An arginine, flanked by a cysteine and a phenylalanine, sits in a short loop between helices of the target, a Cro/CI family transcriptional regulator from Acinetobacter. The binder is an antibody Fv.

Target sequence: MTLDDAKKLLNCRFNYELADLLGITNAAISGWNEQNIPELREYQIHKKAAELQQAQHMLVNLQLSAQQSNI

Starting design: VH: QVQLVQSGAEVKKPGASVKVSCKASGYTFTDPRIHWVRQAPGQGLEWMGWINPRTGATNYAQKVQGRVTMTADTSTSTAYMDLRSLRSDDTAVYYCARVEIYGSDIVWGQGTTVTVSS VL: DIVMTQTPLSLSVTPGQPASISCKSSQSLLYDEGKTVLYWYLQKPGQPPQLLIYEASKRASGVPDRFSGSGSGTDFTLKISRVEAEDVGIYYCMQEAGRQGTFGQGTKVEIK

The predicted pose of the binder on its target:
Amino acid sequence: MTLDDAKKLLNCRFNYELADLLGITNAAISGWNEQNIPELREYQIHKKAAELQQAQHMLVNLQLSAQQSNI
Amino acid sequence: QVQLVQSGAEVKKPGASVKVSCKASGYTFTDPRIHWVRQAPGQGLEWMGWINPRTGATNYAQKVQGRVTMTADTSTSTAYMDLRSLRSDDTAVYYCARVEIYGSDIVWGQGTTVTVSS
Amino acid sequence: DIVMTQTPLSLSVTPGQPASISCKSSQSLLYDEGKTVLYWYLQKPGQPPQLLIYEASKRASGVPDRFSGSGSGTDFTLKISRVEAEDVGIYYCMQEAGRQGTFGQGTKVEIK
Repeated sequence: MTLDDAKKLLNCRFNYELADLLGITNAAISGWNEQNIPELREYQIHKKAAELQQAQHMLVNLQLSAQQSNI
Repeated sequence: QVQLVQSGAEVKKPGASVKVSCKASGYTFTDPRIHWVRQAPGQGLEWMGWINPRTGATNYAQKVQGRVTMTADTSTSTAYMDLRSLRSDDTAVYYCARVEIYGSDIVWGQGTTVTVSS
Repeated sequence: DIVMTQTPLSLSVTPGQPASISCKSSQSLLYDEGKTVLYWYLQKPGQPPQLLIYEASKRASGVPDRFSGSGSGTDFTLKISRVEAEDVGIYYCMQEAGRQGTFGQGTKVEIK
């Protein structure tokens, strides 16, 4: 996973946004290989993306149920 | 066609709060960031902060840190800016703006006038 | 916090003549992946701002090619090769490369 791929996956434009989501410093990201980020961080990024997607699915399902009740 | 439509003008007393809404249409709400920018009468533009609607992450200007809360409701494609403990120098036109994730395209709302007077 | 300084603050231009606006930042705007996070906006009277230039030199969609941006590091310039009546308004440079976005003071452009 590249650093750019990681930022795209979490909708981050700047490295400090990714750092904030991962609970690390921007200086820690500056030390990464941009073409191949650390494997532990790649795992954390996929885990975070899955959590955000799961939370979004729960919200959408609640909204769809509310819409169906109003019809 | 992408549009941002903001809530109507507000008149408030010092110490009150105001919540301005910004409804997006014509595009996927979760991809772009929403910025809030204000402009006092006869003054320049002042950046207030942004929200990432997908993650809920926020970043606030130092001048309003502690008094502002920015939120997004993805189910209604609406962003909100809540400014508390209003002062007379908060009198301004408040704009929301969608910034494409790479910064190459920006759409502005029409502005919301907030007047804070005794 | 990054201070953005525009010069001049006011500019009166004969129609069809060139115009040039300077913007200086207190710190380098060269950030992640070597990109320069500098914008130029035009605010026409009674309107919201509109984007002209992003990444210091790239024209936004629908912006006429008479507008051009240049510069790097701390020194930036917006040029209008031939000023038209519709170009009247206030021009702002803006950065968002740090955690704090900031605008320049604005440059009012008028036709004389």

Every structure and binding effect here is computed, not measured. Numbering runs sequentially along each chain. Binder residues are marked heavy or light, and unmarked residues are the target's. Each candidate is made from and compared with the working design, the best so far.

## Candidate 1

The starting design has no reliable placement on the target. What happens to predicted binding with heavy D31S in CDR-H1 and heavy T55G in CDR-H2?

It goes down. The candidate cannot be placed reliably either, so contacts offer no explanation.

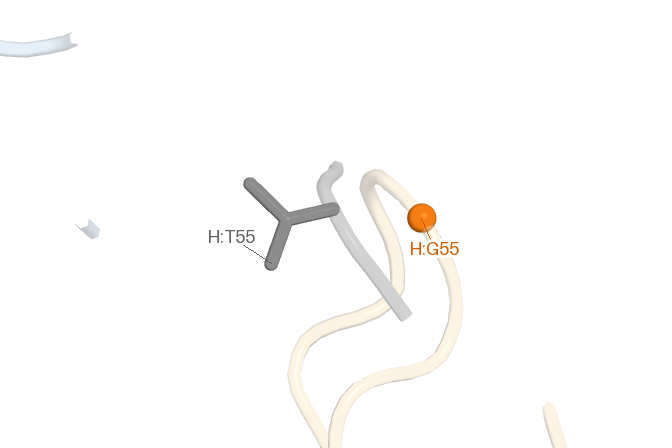
Heavy T55G, with the old binder laid onto the new pose, old side chain gray and new orange; target residues, blue in close-ups, are too distant to draw. These views use one predicted model apiece and draw its polar contacts as dashes; the text counts only contacts that most of the models share.

## Candidate 2

Heavy P32, in CDR-H1, has no assignable contacts. Is modelled binding worse or better with heavy P32Y?

Better, and the edit is carried forward. The tyrosine only grazes N11, so the benefit may come from freeing the loop of proline's backbone constraints.

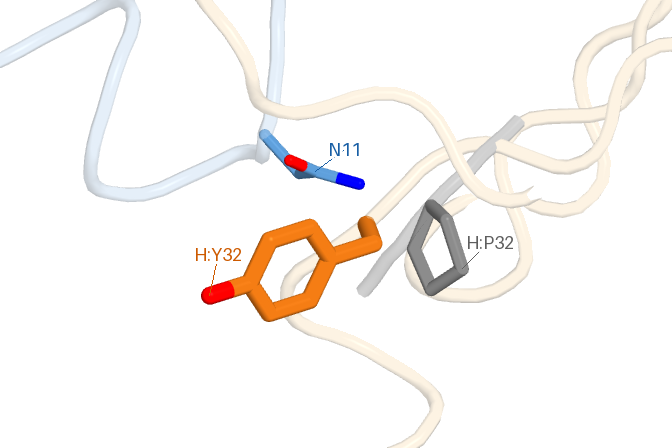
Heavy P32Y with target N11.

## Candidate 3

Heavy N52 in CDR-H2 hydrogen-bonds to N11 and the L10 and N11 backbone; light G98 in CDR-L3 has no steady partner. Would heavy N52D with light G98Y be expected to raise or lower binding?

Lower it sharply, most likely. The placement becomes uncertain. Aspartate lacks asparagine's hydrogen-bond donor and tyrosine could crowd its loop, so either may be responsible.

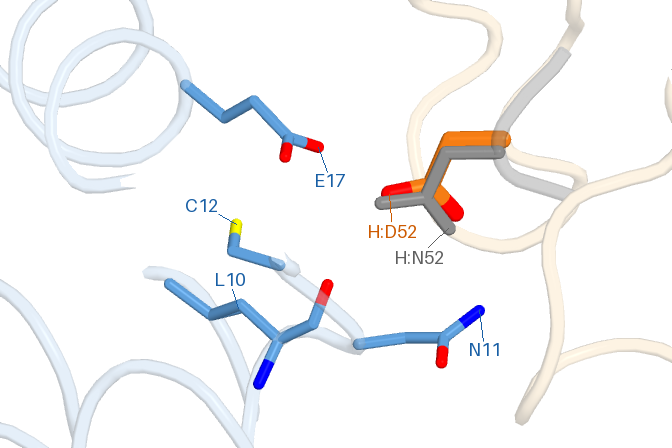
Heavy N52D laid onto the earlier pose, with target L10, N11, C12 and E17.

## Candidate 4

Heavy Y32 grazes N11, while heavy R54 in CDR-H2 hydrogen-bonds to the L9 backbone and rests against L10 and N11. What happens to predicted binding with heavy Y32L and heavy R54V?

It falls steeply, and no dependable pose remains. Valine probably cannot replace arginine's reach, though neither edit is tested alone.

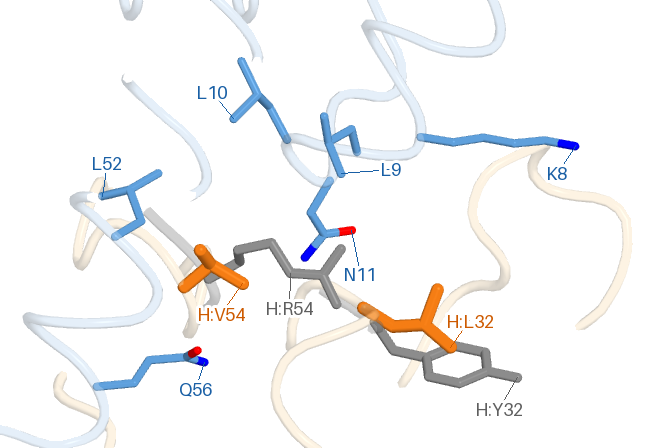
Heavy R54V and heavy Y32L with target K8, L9, L10, N11, L52 and Q56.

## Candidate 5

Heavy E100 in CDR-H3 makes no lasting contact, and light Y31 in CDR-L1 lies against F14 and Y16. Is computed binding worse or better with heavy E100D and light Y31N?

Far better, and both join the working design. The aspartate only brushes R13, and the asparagine F14. Elsewhere, the heavy Y32 backbone gains a hydrogen bond to N11, light D32 leaves N15 to bond with N26, and light E33 settles against F14, while heavy Y102 loses its bond to D4. Smaller side chains may let neighbouring residues seat better, but the credit belongs to the pair.

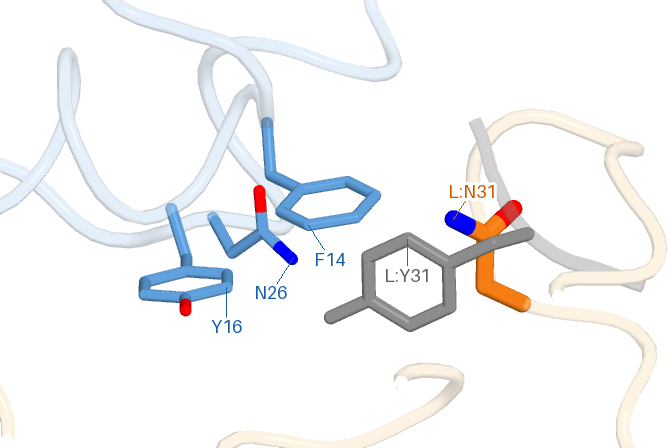
Light Y31N with target F14, Y16 and N26.

## Candidate 6

Heavy D100 brushes R13, and light D32 in CDR-L1 hydrogen-bonds to N26. Would heavy D100T with light D32T be expected to raise or lower binding?

Lower it greatly, leaving the pose in doubt. Both edits remove negative charge, and either loss could matter.

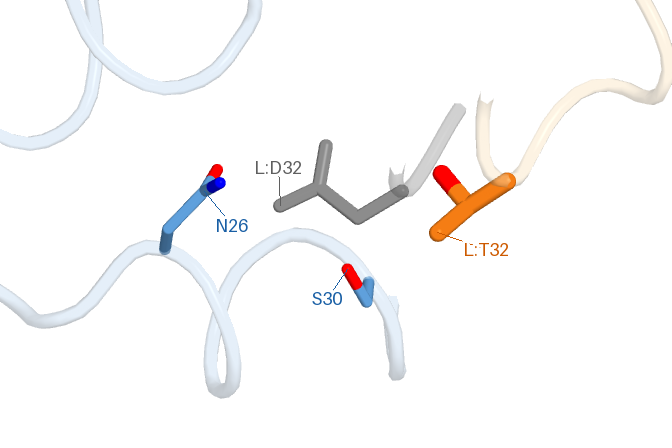
Light D32T laid onto the earlier pose, with target N26 and S30.

## Candidate 7

Heavy G103 in CDR-H3 just reaches R13. What happens to modelled binding with heavy G103K?

It drops sharply, with no trustworthy placement. Probably the loop needs glycine's small size or flexibility, and R13 may also repel lysine.

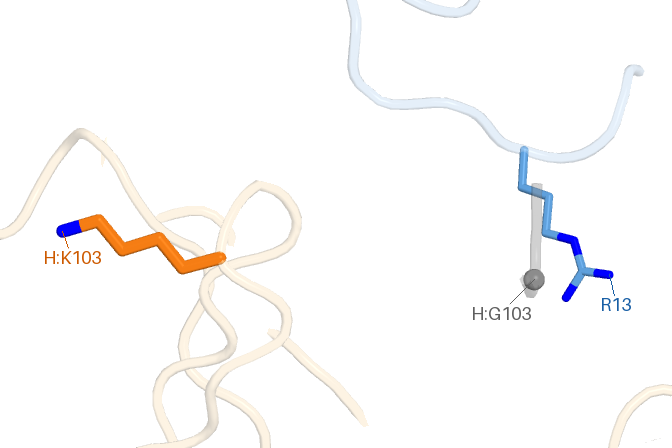
Heavy G103K laid onto the earlier pose, with target R13.

## Candidate 8

Light E33 in CDR-L1 forms a salt bridge with K7, lies against F14 and N15, and hydrogen-bonds to the N15 backbone. Is predicted binding worse or better with light E33T?

Far worse. Threonine only skims K7, R13, F14 and N15, apparently lacking the charge to hold this patch.

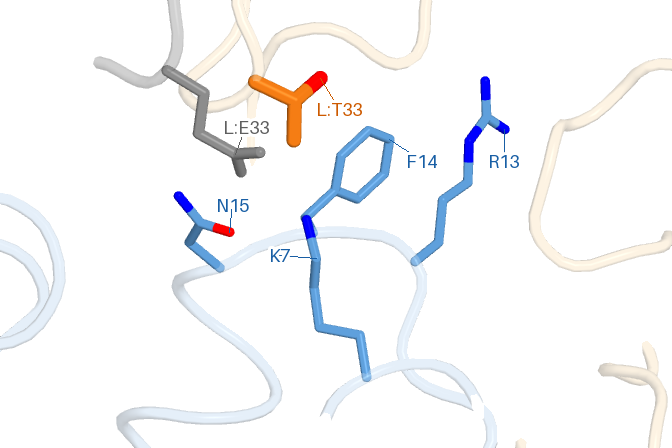
Light E33T with target K7, R13, F14 and N15.

## Candidate 9

Heavy Y32 bonds to N11 through its own backbone, and heavy P53 in CDR-H2 grazes N11. Would heavy Y32R with heavy P53T be expected to raise or lower binding?

Lower it, most likely. Both contacts persist, so they do not explain the decline.

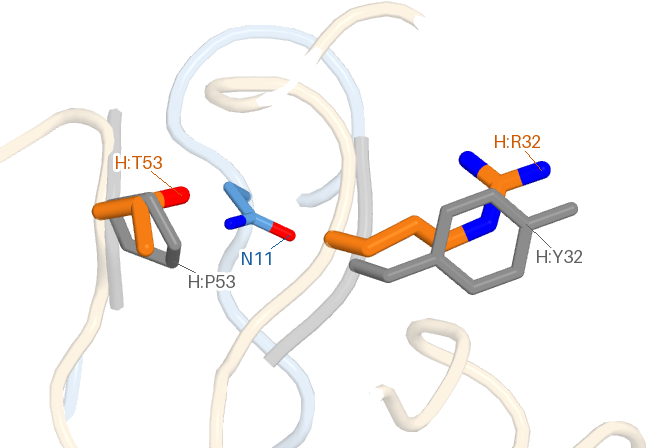
Heavy Y32R and heavy P53T with target N11.

## Candidate 10

Light R99 in CDR-L3 leans on Y16 and forms a salt bridge with D20. What happens to computed binding with light R99Y?

It goes down a long way. Tyrosine meets F14 and Y16, but the pose shifts, parting heavy W50 from Y16 and breaking heavy Y102's hydrogen bond to K8. The lost salt bridge probably helps orient the binder.

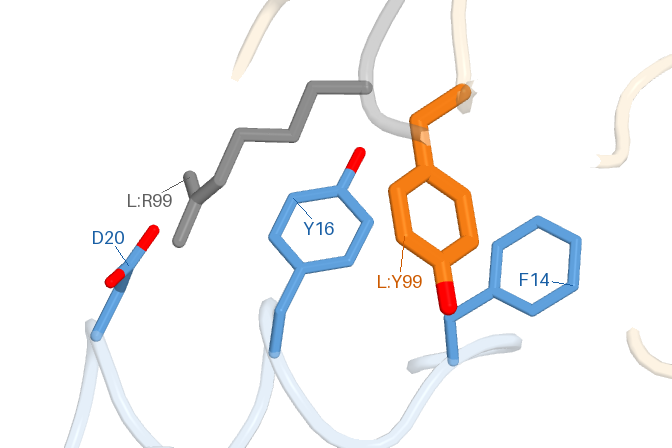
Light R99Y with target F14, Y16 and D20.

## Candidate 11

Light E33 pairs with K7 and contacts F14 and N15. Is modelled binding worse or better with light E33R?

Much worse, and the binder has no convincing placement. Reversing the charge likely turns attraction to K7 into repulsion.

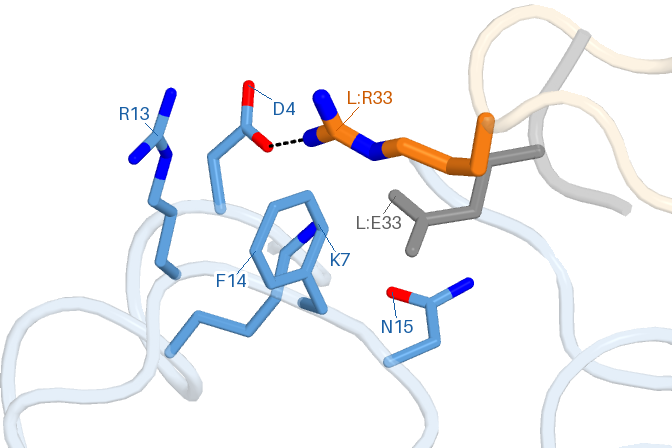
Light E33R with target D4, K7, R13, F14 and N15.

## Candidate 12

Heavy R33 in CDR-H1 forms a salt bridge with E17. Heavy R54 hydrogen-bonds to the K8 and L9 backbone and lies along L10 and N11. Would heavy R33Y with heavy R54I be expected to raise or lower binding?

Lower it greatly. Tyrosine contacts N11, R13 and E17, hydrogen-bonding to the last, and heavy H35 gains a bond to R13. However, isoleucine merely skims L10, N11 and L52, and heavy Y32 and heavy N52 each lose a bond to N11. That looser grip may be the cause, though the edits' effects cannot be separated.

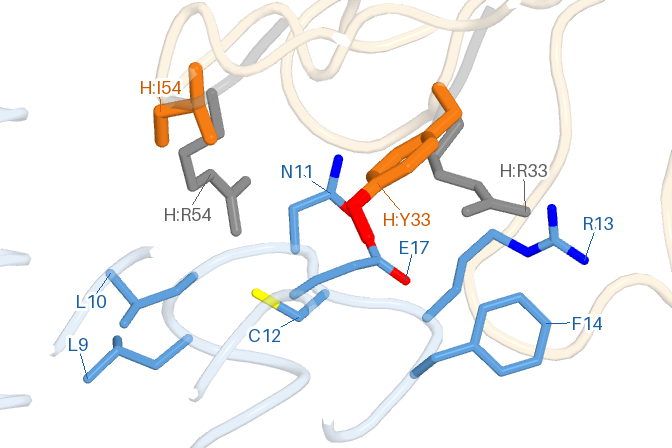
Heavy R33Y and heavy R54I with target L9 through F14 and E17.

## Candidate 13

Heavy R33 still pairs with E17 in the working design. What happens to predicted binding with heavy R33L?

It falls sharply, and the pose becomes unreliable. Nonpolar leucine presumably leaves E17 short of a hydrogen-bonding partner.

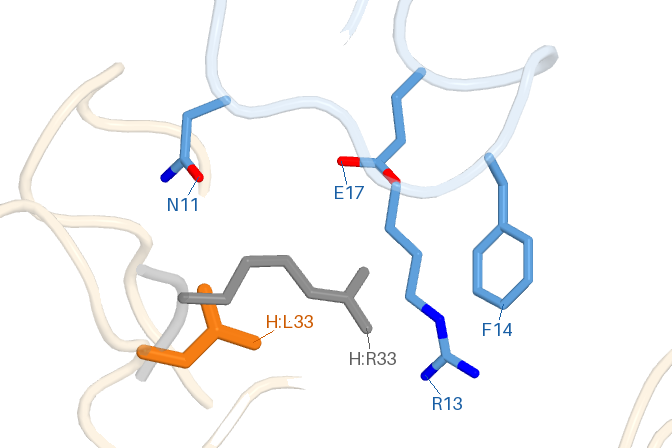
Heavy R33L laid onto the earlier pose, with target N11, R13, F14 and E17.

## Candidate 14

Heavy R54 bonds to the K8 and L9 backbone, and light E33 engages K7, F14 and N15. Is computed binding worse or better with heavy R54Y and light E33D?

Far worse. Aspartate keeps glutamate's contacts and adds a hydrogen bond to N15. Tyrosine rests against L10, N11 and L52 without arginine's backbone bonds, and heavy Y32 and heavy N52 again lose bonds to N11. This points to the heavy edit as the likelier cause.

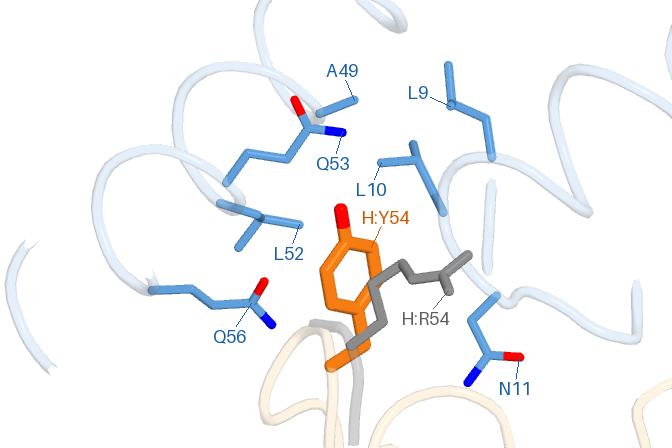
Heavy R54Y with target L9, L10, N11, A49, L52, Q53 and Q56.

## Candidate 15

Heavy D31 grazes N11, and heavy R33 pairs with E17. Would heavy D31S with heavy R33Q be expected to raise or lower binding?

Raise it, most likely, and both edits are kept. Serine still only grazes N11. Glutamine hydrogen-bonds to E17 and the N11 backbone and lies against R13. Heavy H35 and heavy V99 now engage R13 too, and heavy Y102 regains its bond to D4. A neutral amide may satisfy E17 without repelling R13, although no candidate isolates its effect.

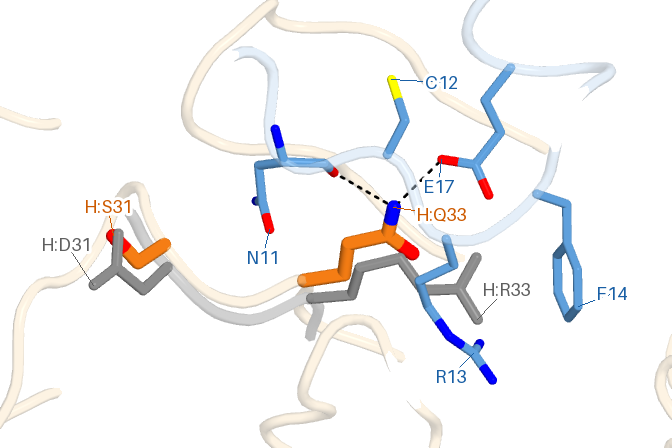
Heavy R33Q and heavy D31S with target N11 through F14 and E17.

## Candidate 16

Heavy W50 in CDR-H2 presses against Y16 and E17. What happens to modelled binding with heavy W50M?

It drops steeply, leaving no clear placement. Flexible methionine probably cannot replace the broad, flat ring against this helix.

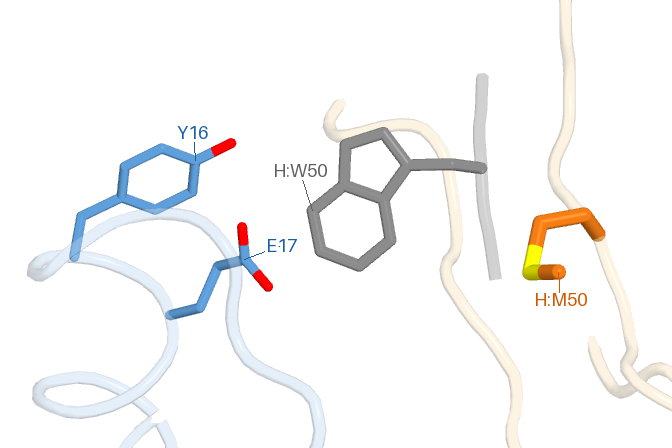
Heavy W50M laid onto the earlier pose, with target Y16 and E17.

## Candidate 17

Light E33 holds K7, F14 and N15 as before. Is predicted binding worse or better with light E33D alone?

Neither; it is about the same, and the working design stays. Aspartate preserves those contacts and adds a bond to N15, while heavy S75 loses touch with L59. Charge seems to matter more than length here, which further implicates heavy R54Y in candidate 14.

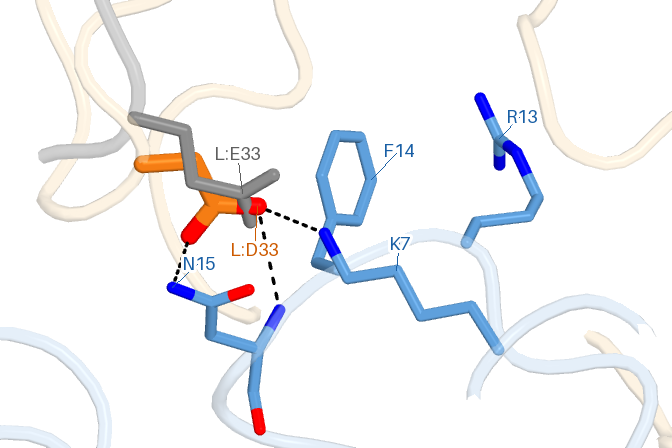
Light E33D with target K7, R13, F14 and N15.

## Candidate 18

Heavy T30 in CDR-H1 bonds to N11 through its own backbone, and heavy G103 brushes R13. Would heavy T30S with heavy G103Y be expected to raise or lower binding?

Lower it sharply, with the pose uncertain. Serine could make the same backbone bond, so replacing glycine is the likelier cause, consistent with candidate 7.

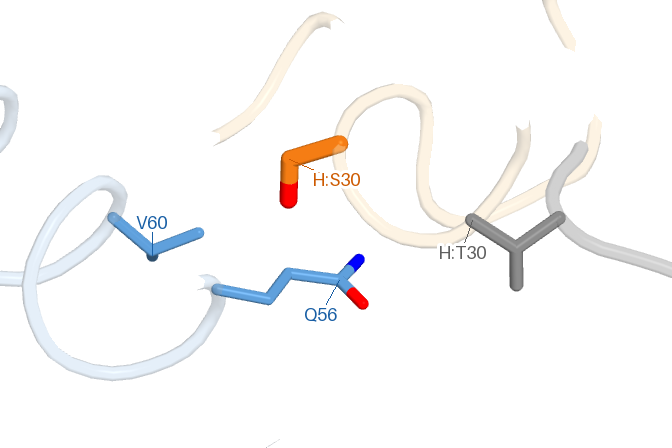
Heavy T30S laid onto the earlier pose, with target Q56 and V60.

## What this target wants

Candidate 15 ranks best, with a confidently modelled interface and far better predicted binding than the start. It carries heavy D31S, heavy P32Y, heavy R33Q, heavy E100D and light Y31N.

Final design: VH: QVQLVQSGAEVKKPGASVKVSCKASGYTFTSYQIHWVRQAPGQGLEWMGWINPRTGATNYAQKVQGRVTMTADTSTSTAYMDLRSLRSDDTAVYYCARVDIYGSDIVWGQGTTVTVSS VL: DIVMTQTPLSLSVTPGQPASISCKSSQSLLNDEGKTVLYWYLQKPGQPPQLLIYEASKRASGVPDRFSGSGSGTDFTLKISRVEAEDVGIYYCMQEAGRQGTFGQGTKVEIK

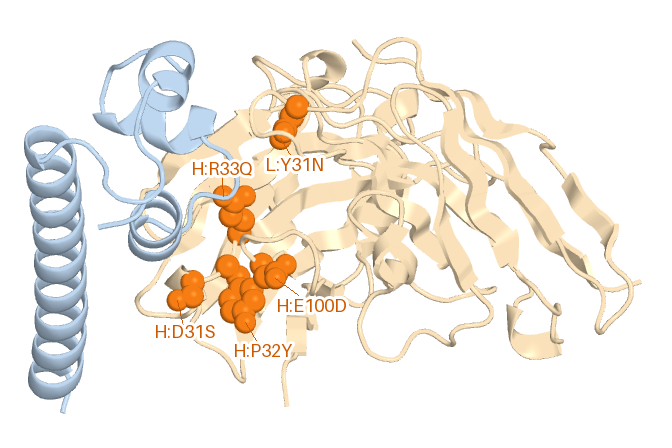
The final complex, target pale blue and binder pale orange, with side chains that differ from the start as orange spheres.

The predictions favor a binder that surrounds the loop from N11 to F14. N11 hydrogen-bonds with the backbones of heavy T30 and heavy Y32 and the neutral amides of heavy Q33 and heavy N52. R13 has polar partners in heavy H35, light Y39 and light E96, and nonpolar support from heavy V99 and heavy I101, though these five are never varied.

Around that loop, they favor an acid at light 33 for K7, arginine at light 99 for D20, and tryptophan at heavy 50 against Y16 and E17. Arginine also appears preferred at heavy 54, along L10 and N11, although its bonds to the target backbone are absent from the final model. They weigh against proline at heavy 32, a nonpolar side chain at heavy 33, bulk at heavy 103, and giving up either the K7 or the D20 salt bridge.